User: Which surface of the target does this minibinder cover? The target is the energy transducer TonB from Campylobacter insulaenigrae, possibly just one domain of it.

Target sequence: NNSTISSTTINNNDFLKEIKLAIDNTLVYPRQAQKMRMSGEVLVEFTWTNQQILKNIKIITPSKYKLLNESALQTIHLASKYFPKYDQTFNIRIPIIYKIN

Starting binder: DFILEFMSARIRYFDPLKAKIKASLEAGEVDEDEKLDLREARRQLRIMLEYLNSLKDPSEEEKELKRQFKRAYREYDELIEEVAA

Predicted starting complex, target first:
Amino acid sequence: NNSTISSTTINNNDFLKEIKLAIDNTLVYPRQAQKMRMSGEVLVEFTWTNQQILKNIKIITPSKYKLLNESALQTIHLASKYFPKYDQTFNIRIPIIYKIN
Amino acid sequence: DFILEFMSARIRYFDPLKAKIKASLEAGEVDEDEKLDLREARRQLRIMLEYLNSLKDPSEEEKELKRQFKRAYREYDELIEEVAA
């Protein structure tokens, strides 16, 4: 499927806001990364199909920490259980943000 | 509706975690990883509440979800304080 969404902003698209909510809420900050105060951003790309199948997950821009990069991929897998159902297939780029609280 | 389905599923996630840590507290065995789990759960609950608080003219179902998440947040916040004492 050749459908795409702009990767630069969340453009008032309720679908992208719901994807981000699912990702942010299922994000598990790795225990060692928390203890070592690692922070950063991982830009991930993946396809969410019109049959609710997650495909082609990859890192476009890694953080400087392998632990965060691995966590970001795992987070997309876990969050996909909660992604919205839609009639189109999307190729999505979204940053996964790790901040110390 | 995505919001209703997602948030209803997520609120059920927090009950078993809370119960596990309360049991650890009663046993006097709350370790550092469980303390981090509490803070992470509170962070997730805060994100959900912030989203629900941003809704303009929420439905009755959305208002009920907000009450449920607010109660869950308060319970985790209290548990964090008990563990710190």

Model: It covers the target's helical face around E18, L21, A22 and N25, with Y82 and P84 alongside, and extends past the loop at L27 to the positively charged R31 and K35. All structures and outcomes here are computed predictions, with no binding measurements behind them.

User: What does E40A do in the binder's second helix?

Model: Predicted binding is essentially unchanged. E40 only grazes the target's L27, Y29 and Q34, and alanine makes no lasting contact, so the glutamate seems to contribute little. The starting design remains the current lead.

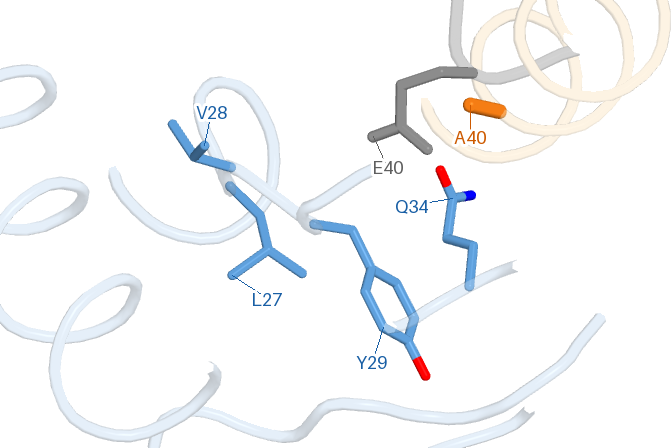
E40A near the target's L27, Y29 and Q34, with the old side chain gray, the new one orange and target residues blue. In every panel, a dashed line is a polar contact in that particular model; the description keeps to bonds found in a majority of the models.

User: And F2Y, in the binder's opening loop?

Model: This mutant is expected to be a weaker binder, and is dropped. F2 rests against the target's E18 and P84. Tyrosine adds only a hydroxyl, yet the mutant has no reliable placement on the target, so its contacts cannot explain the loss.

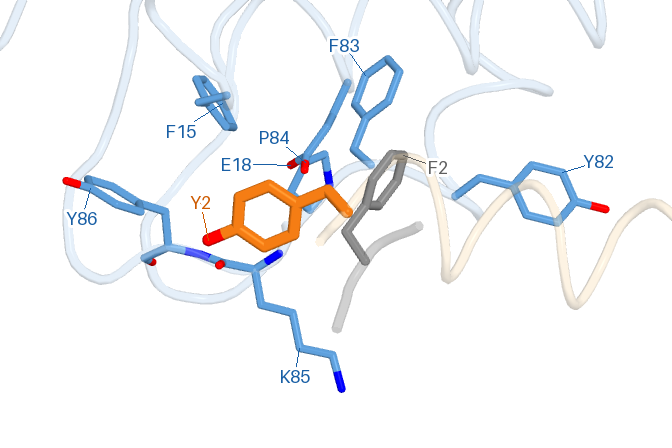
F2Y laid onto the earlier pose, near the target's E18, Y82 and P84.

User: What about L36F+E40Q, both in the second helix?

Model: The pair is predicted to strengthen binding and becomes the current lead. L36 lay against the target's R31 and K35, whereas F36 meets Y29 and Q34, where a broad aromatic ring may fit better. Q40 just brushes the target's N101, and binder D33 gains a hydrogen bond to Q34. The ring is a plausible cause, but neither mutation is tested alone.

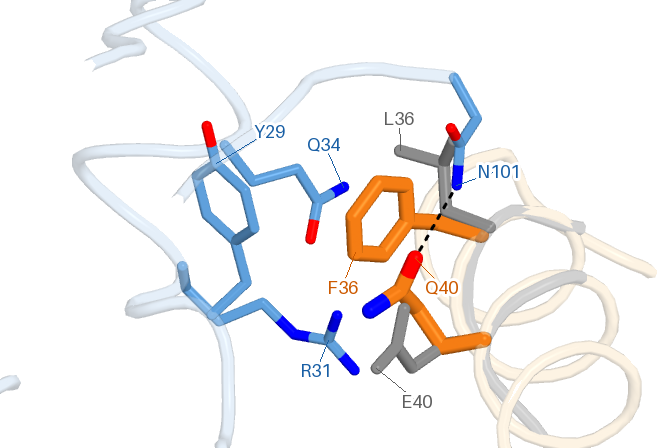
L36F+E40Q by the target's Y29, R31, Q34 and N101, with the old binder laid onto the new pose.

User: How does Q44K fare in that same helix?

Model: It gives a predicted gain and is carried forward. Like glutamine, lysine lies against the target's N25 and hydrogen bonds to its backbone, but it also reaches the backbone of L27. A flexible chain ending in an amine suits exposed carbonyl oxygens, which may explain the gain. Binder F36 also picks up the target's I100, and Q40 bonds to the backbone of K99.

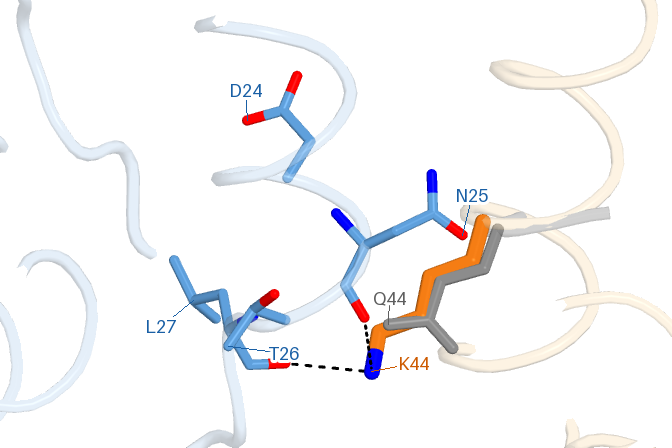
Q44K beside the target's N25 and L27.

User: What happens with F14L+D37P+K44I?

Model: The predicted loss is large, so the current lead stays. Binder F14 only skimmed the target's N25, but D37 formed a salt bridge with R31 and K44 bonded to the target's backbone. Proline and isoleucine side chains can do neither job, and proline may distort the second helix. The mutant has no dependable pose, and the blame cannot be divided.

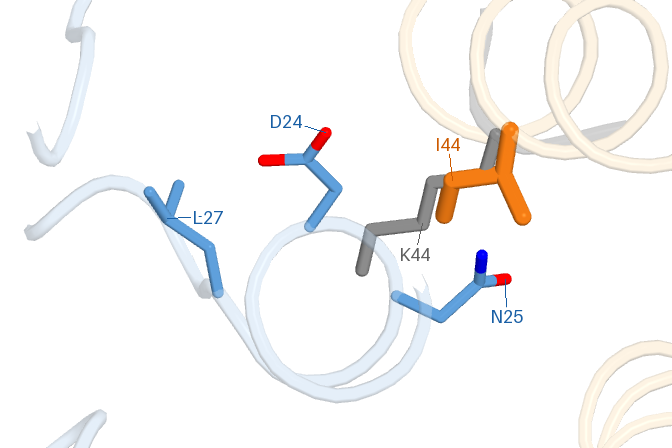
K44I laid onto the earlier pose, near the target's D24, N25 and L27.

User: And F6L+D37E?

Model: Together they are expected to reduce affinity sharply, and are discarded. In the first helix, F6 spans the target's L21, A22, N25 and Y82, while the smaller leucine reaches only Y82. E37 keeps the negative charge but loses the salt bridge to R31, suggesting that length matters too. Either mutation could be responsible.

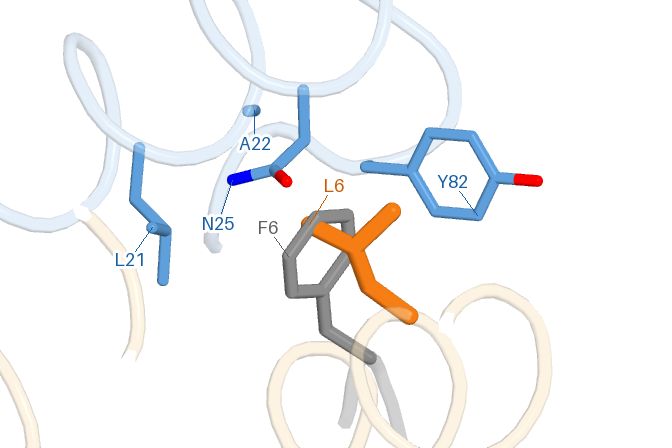
F6L among the target's L21, A22, N25 and Y82.

User: Does E81K, in the binder's third helix, matter?

Model: It is computed to be about neutral and is not kept. Neither glutamate nor lysine holds a contact with the target, which probably explains why reversing the charge does so little.

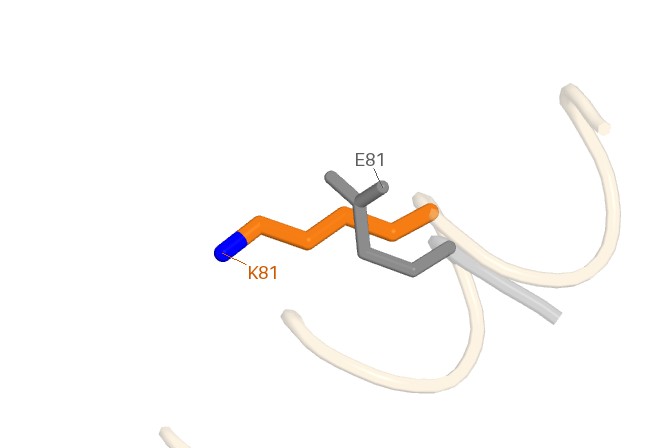
E81K, with no target residue close enough to be drawn.

User: What does F2K do?

Model: Expected affinity hardly moves, and the current lead stands. The ring's contacts with the target's E18, L21 and P84 give way to a hydrogen bond from lysine to the backbone of the target's K81. Binder I3 now covers E18 and L21, and Y51 bonds to E18, which may compensate.

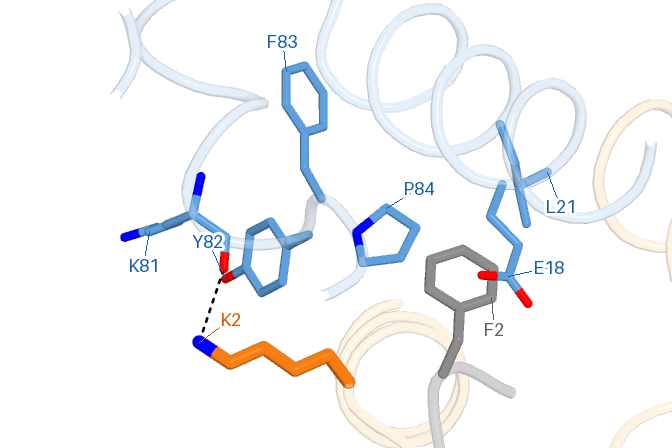
F2K near the target's E18, L21, K81 and P84.

User: How about R10M+R39T+K44R?

Model: This combination is predicted to weaken binding greatly and is set aside. R10, in the first helix, hydrogen bonds to the backbone of the target's N25, which methionine cannot do. R44 keeps the bond to L27 but lacks lysine's bond to the N25 backbone. T39 makes a glancing contact with the target's N101, where R39 held none. Losing those bonds to N25 is a likely cause, though no mutation is isolated.

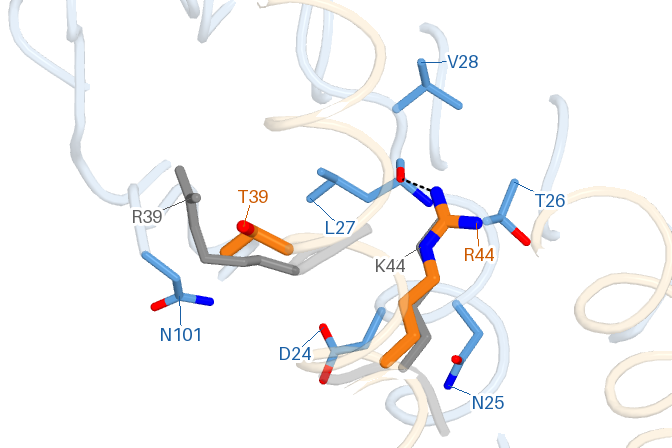
K44R and R39T, with the target's N25, L27 and N101.

User: And D37E+R39Y+Y51F, all in the second helix?

Model: The set is computed to be strongly unfavorable, leaving the current lead in place. Y39 only skims the target's I100 and N101, and F51 retains tyrosine's contact with L21 while adding K17. E37 again fails to pair with R31, and binder D33 no longer lies against that arginine. Both mutants containing D37E show large predicted losses, which casts suspicion on it without proving the case.

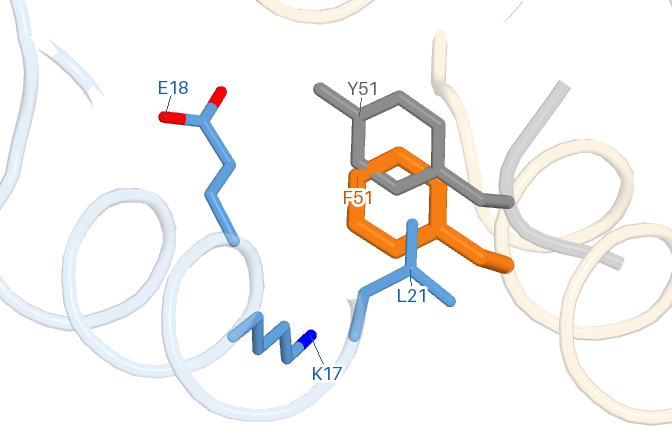
Y51F near the target's K17, E18 and L21.

User: What is the prediction for I3M+E5N+I47D?

Model: This mutant is expected to be a stronger binder and takes over as the current lead. In the opening loop, M3 reaches the target's E18, where I3 had no stable contact. Position 5 stays clear of the target. I47 lightly touched the target's L21 and D24, and D47 now puts a negative charge near D24, which would normally repel. Binder F2 adds contacts with Y82 and F83, and R10 bonds to the N25 side chain. These may outweigh the repulsion, but no single mutation can be credited.

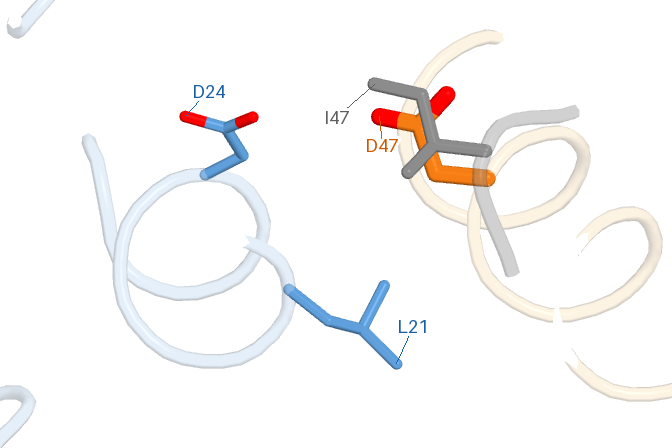
I47D beside the target's L21 and D24.

User: What about F2V+F6Y?

Model: The result is a predicted loss, so neither is adopted. V2 touches the target's K85 in place of Y82, F83 and P84. Y6 gains a hydrogen bond to the backbone of A22 but gives up L21, and binder R43 loses its bond to the backbone of D24. As with F6L, position 6 no longer covers L21, which may matter, though both come with another mutation.

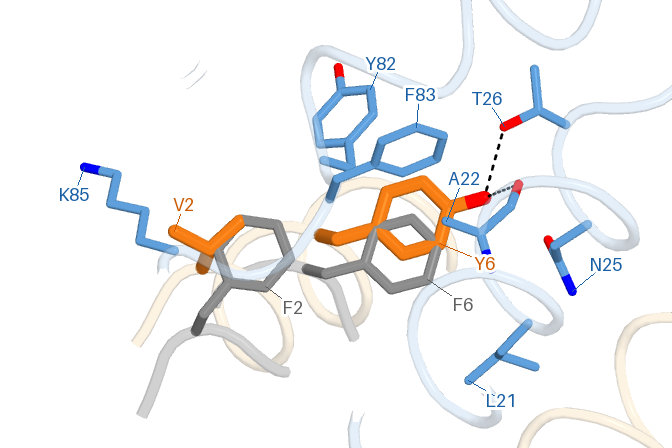
F6Y and F2V, with the target's L21, A22, Y82 and K85.

User: How does R39N+D47K+E82K compare?

Model: It is expected to reduce affinity and is left behind. K47 turns the like-charge pairing into a salt bridge with the target's D24, while binder positions 39 and 82 remain out of contact. However, binder F6 loses its contact with N25, and R43 and K44 lose hydrogen bonds to D24 and N25, respectively. One attractive charge pair may not repay the disturbance around it.

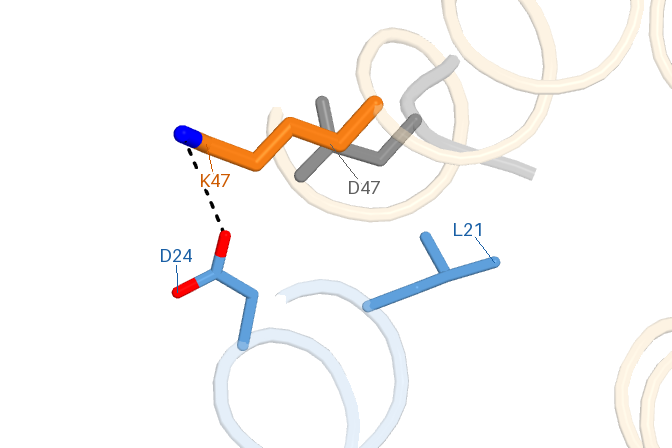
D47K beside the target's L21 and D24.

User: And R10L on its own?

Model: The mutation is predicted to weaken binding, so arginine stays. R10 hydrogen bonds to both the backbone and side chain of the target's N25, while leucine makes no lasting contact. The binder shifts: its N5 now meets N25 and Y82, but F2 leaves Y82 and F83, and M3 leaves E18. Together with the R10M mutant, this suggests that a long hydrogen bond donor here helps position the first helix.

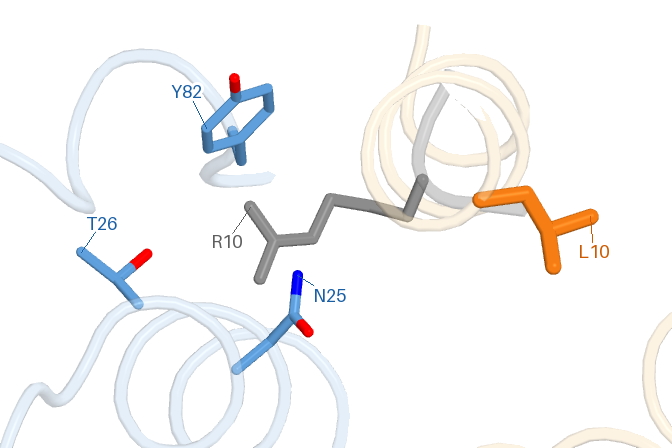
R10L near the target's N25, T26 and Y82.

User: What does F2K do in the current lead, now that it has M3?

Model: Again there is no appreciable predicted change, and it is not retained. Lysine trades the ring's contacts with the target's Y82, F83 and P84 for a hydrogen bond to Q52, while binder K44 loses its bond to the N25 backbone. The ring at position 2 appears replaceable.

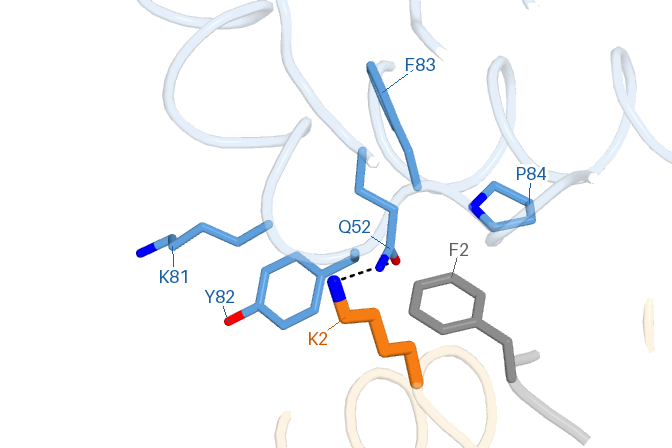
F2K near the target's Q52, Y82, F83 and P84.

User: And D1S+F2K+M48V?

Model: These are computed to be favorable together, and the mutant becomes the current lead. K2 lies along the target's P84 and Y86, and binder M3 also reaches P84. Position 1 has no stable contact before or after. In the second helix, V48 only grazes L21 and N25, which M48 pressed against, and K44 loses its bond to the N25 backbone. Since F2K alone is neutral, the predicted gain presumably needs D1S, M48V or both, but the contacts do not show why.

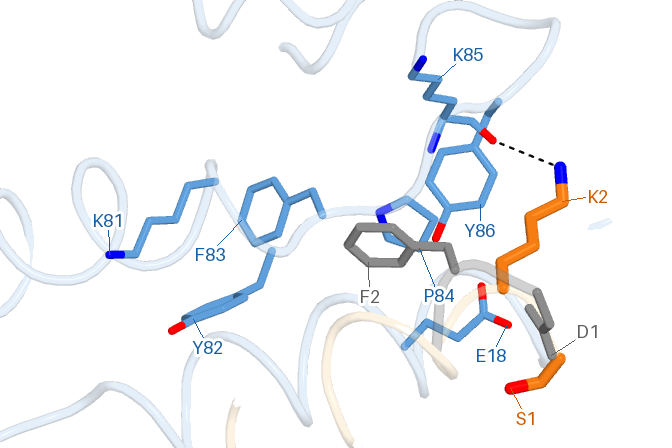
F2K and D1S near the target's E18, P84 and Y86.

User: Which design is best overall?

Model: That mutant, which carries D1S+F2K+I3M+E5N+L36F+E40Q+Q44K+I47D+M48V. It is expected to be a much stronger binder than the starting design, and its interface is predicted with confidence.

Final binder: SKMLNFMSARIRYFDPLKAKIKASLEAGEVDEDEKFDLRQARRKLRDVLEYLNSLKDPSEEEKELKRQFKRAYREYDELIEEVAA

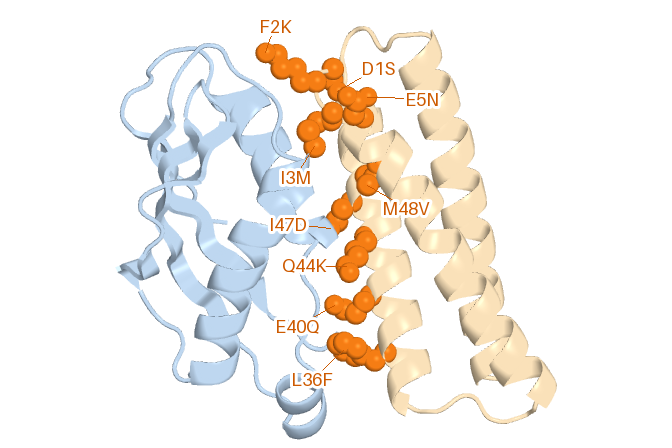
The final complex, with the target pale blue, the binder pale orange and side chains that differ from the start as orange spheres.

User: So what does this target want from a binder?

Model: The predictions favor long hydrogen bond donors around the target's N25 and L27: arginine at binder position 10 and lysine at 44, each supported by a single mutation.

The other preferences rest on contacts and combined mutations. Nonpolar packing comes from binder F6 over the target's L21, A22 and Y82, from M3 and Y51 against E18 and L21, and from F36 against Y29, Q34 and I100. Short acidic side chains at 33 and 37 pair with the target's R31, and D33 with K35 as well. Position 2 accepts phenylalanine or lysine, while 40 and 81 seem tolerant.

The predictions argue against tyrosine at 2 and nonpolar replacements at 10. More tentatively, they disfavor leucine or tyrosine at 6, glutamate or proline at 37, and isoleucine or arginine at 44. They also caution against adding a salt bridge to the target's D24 at the expense of the contacts around N25.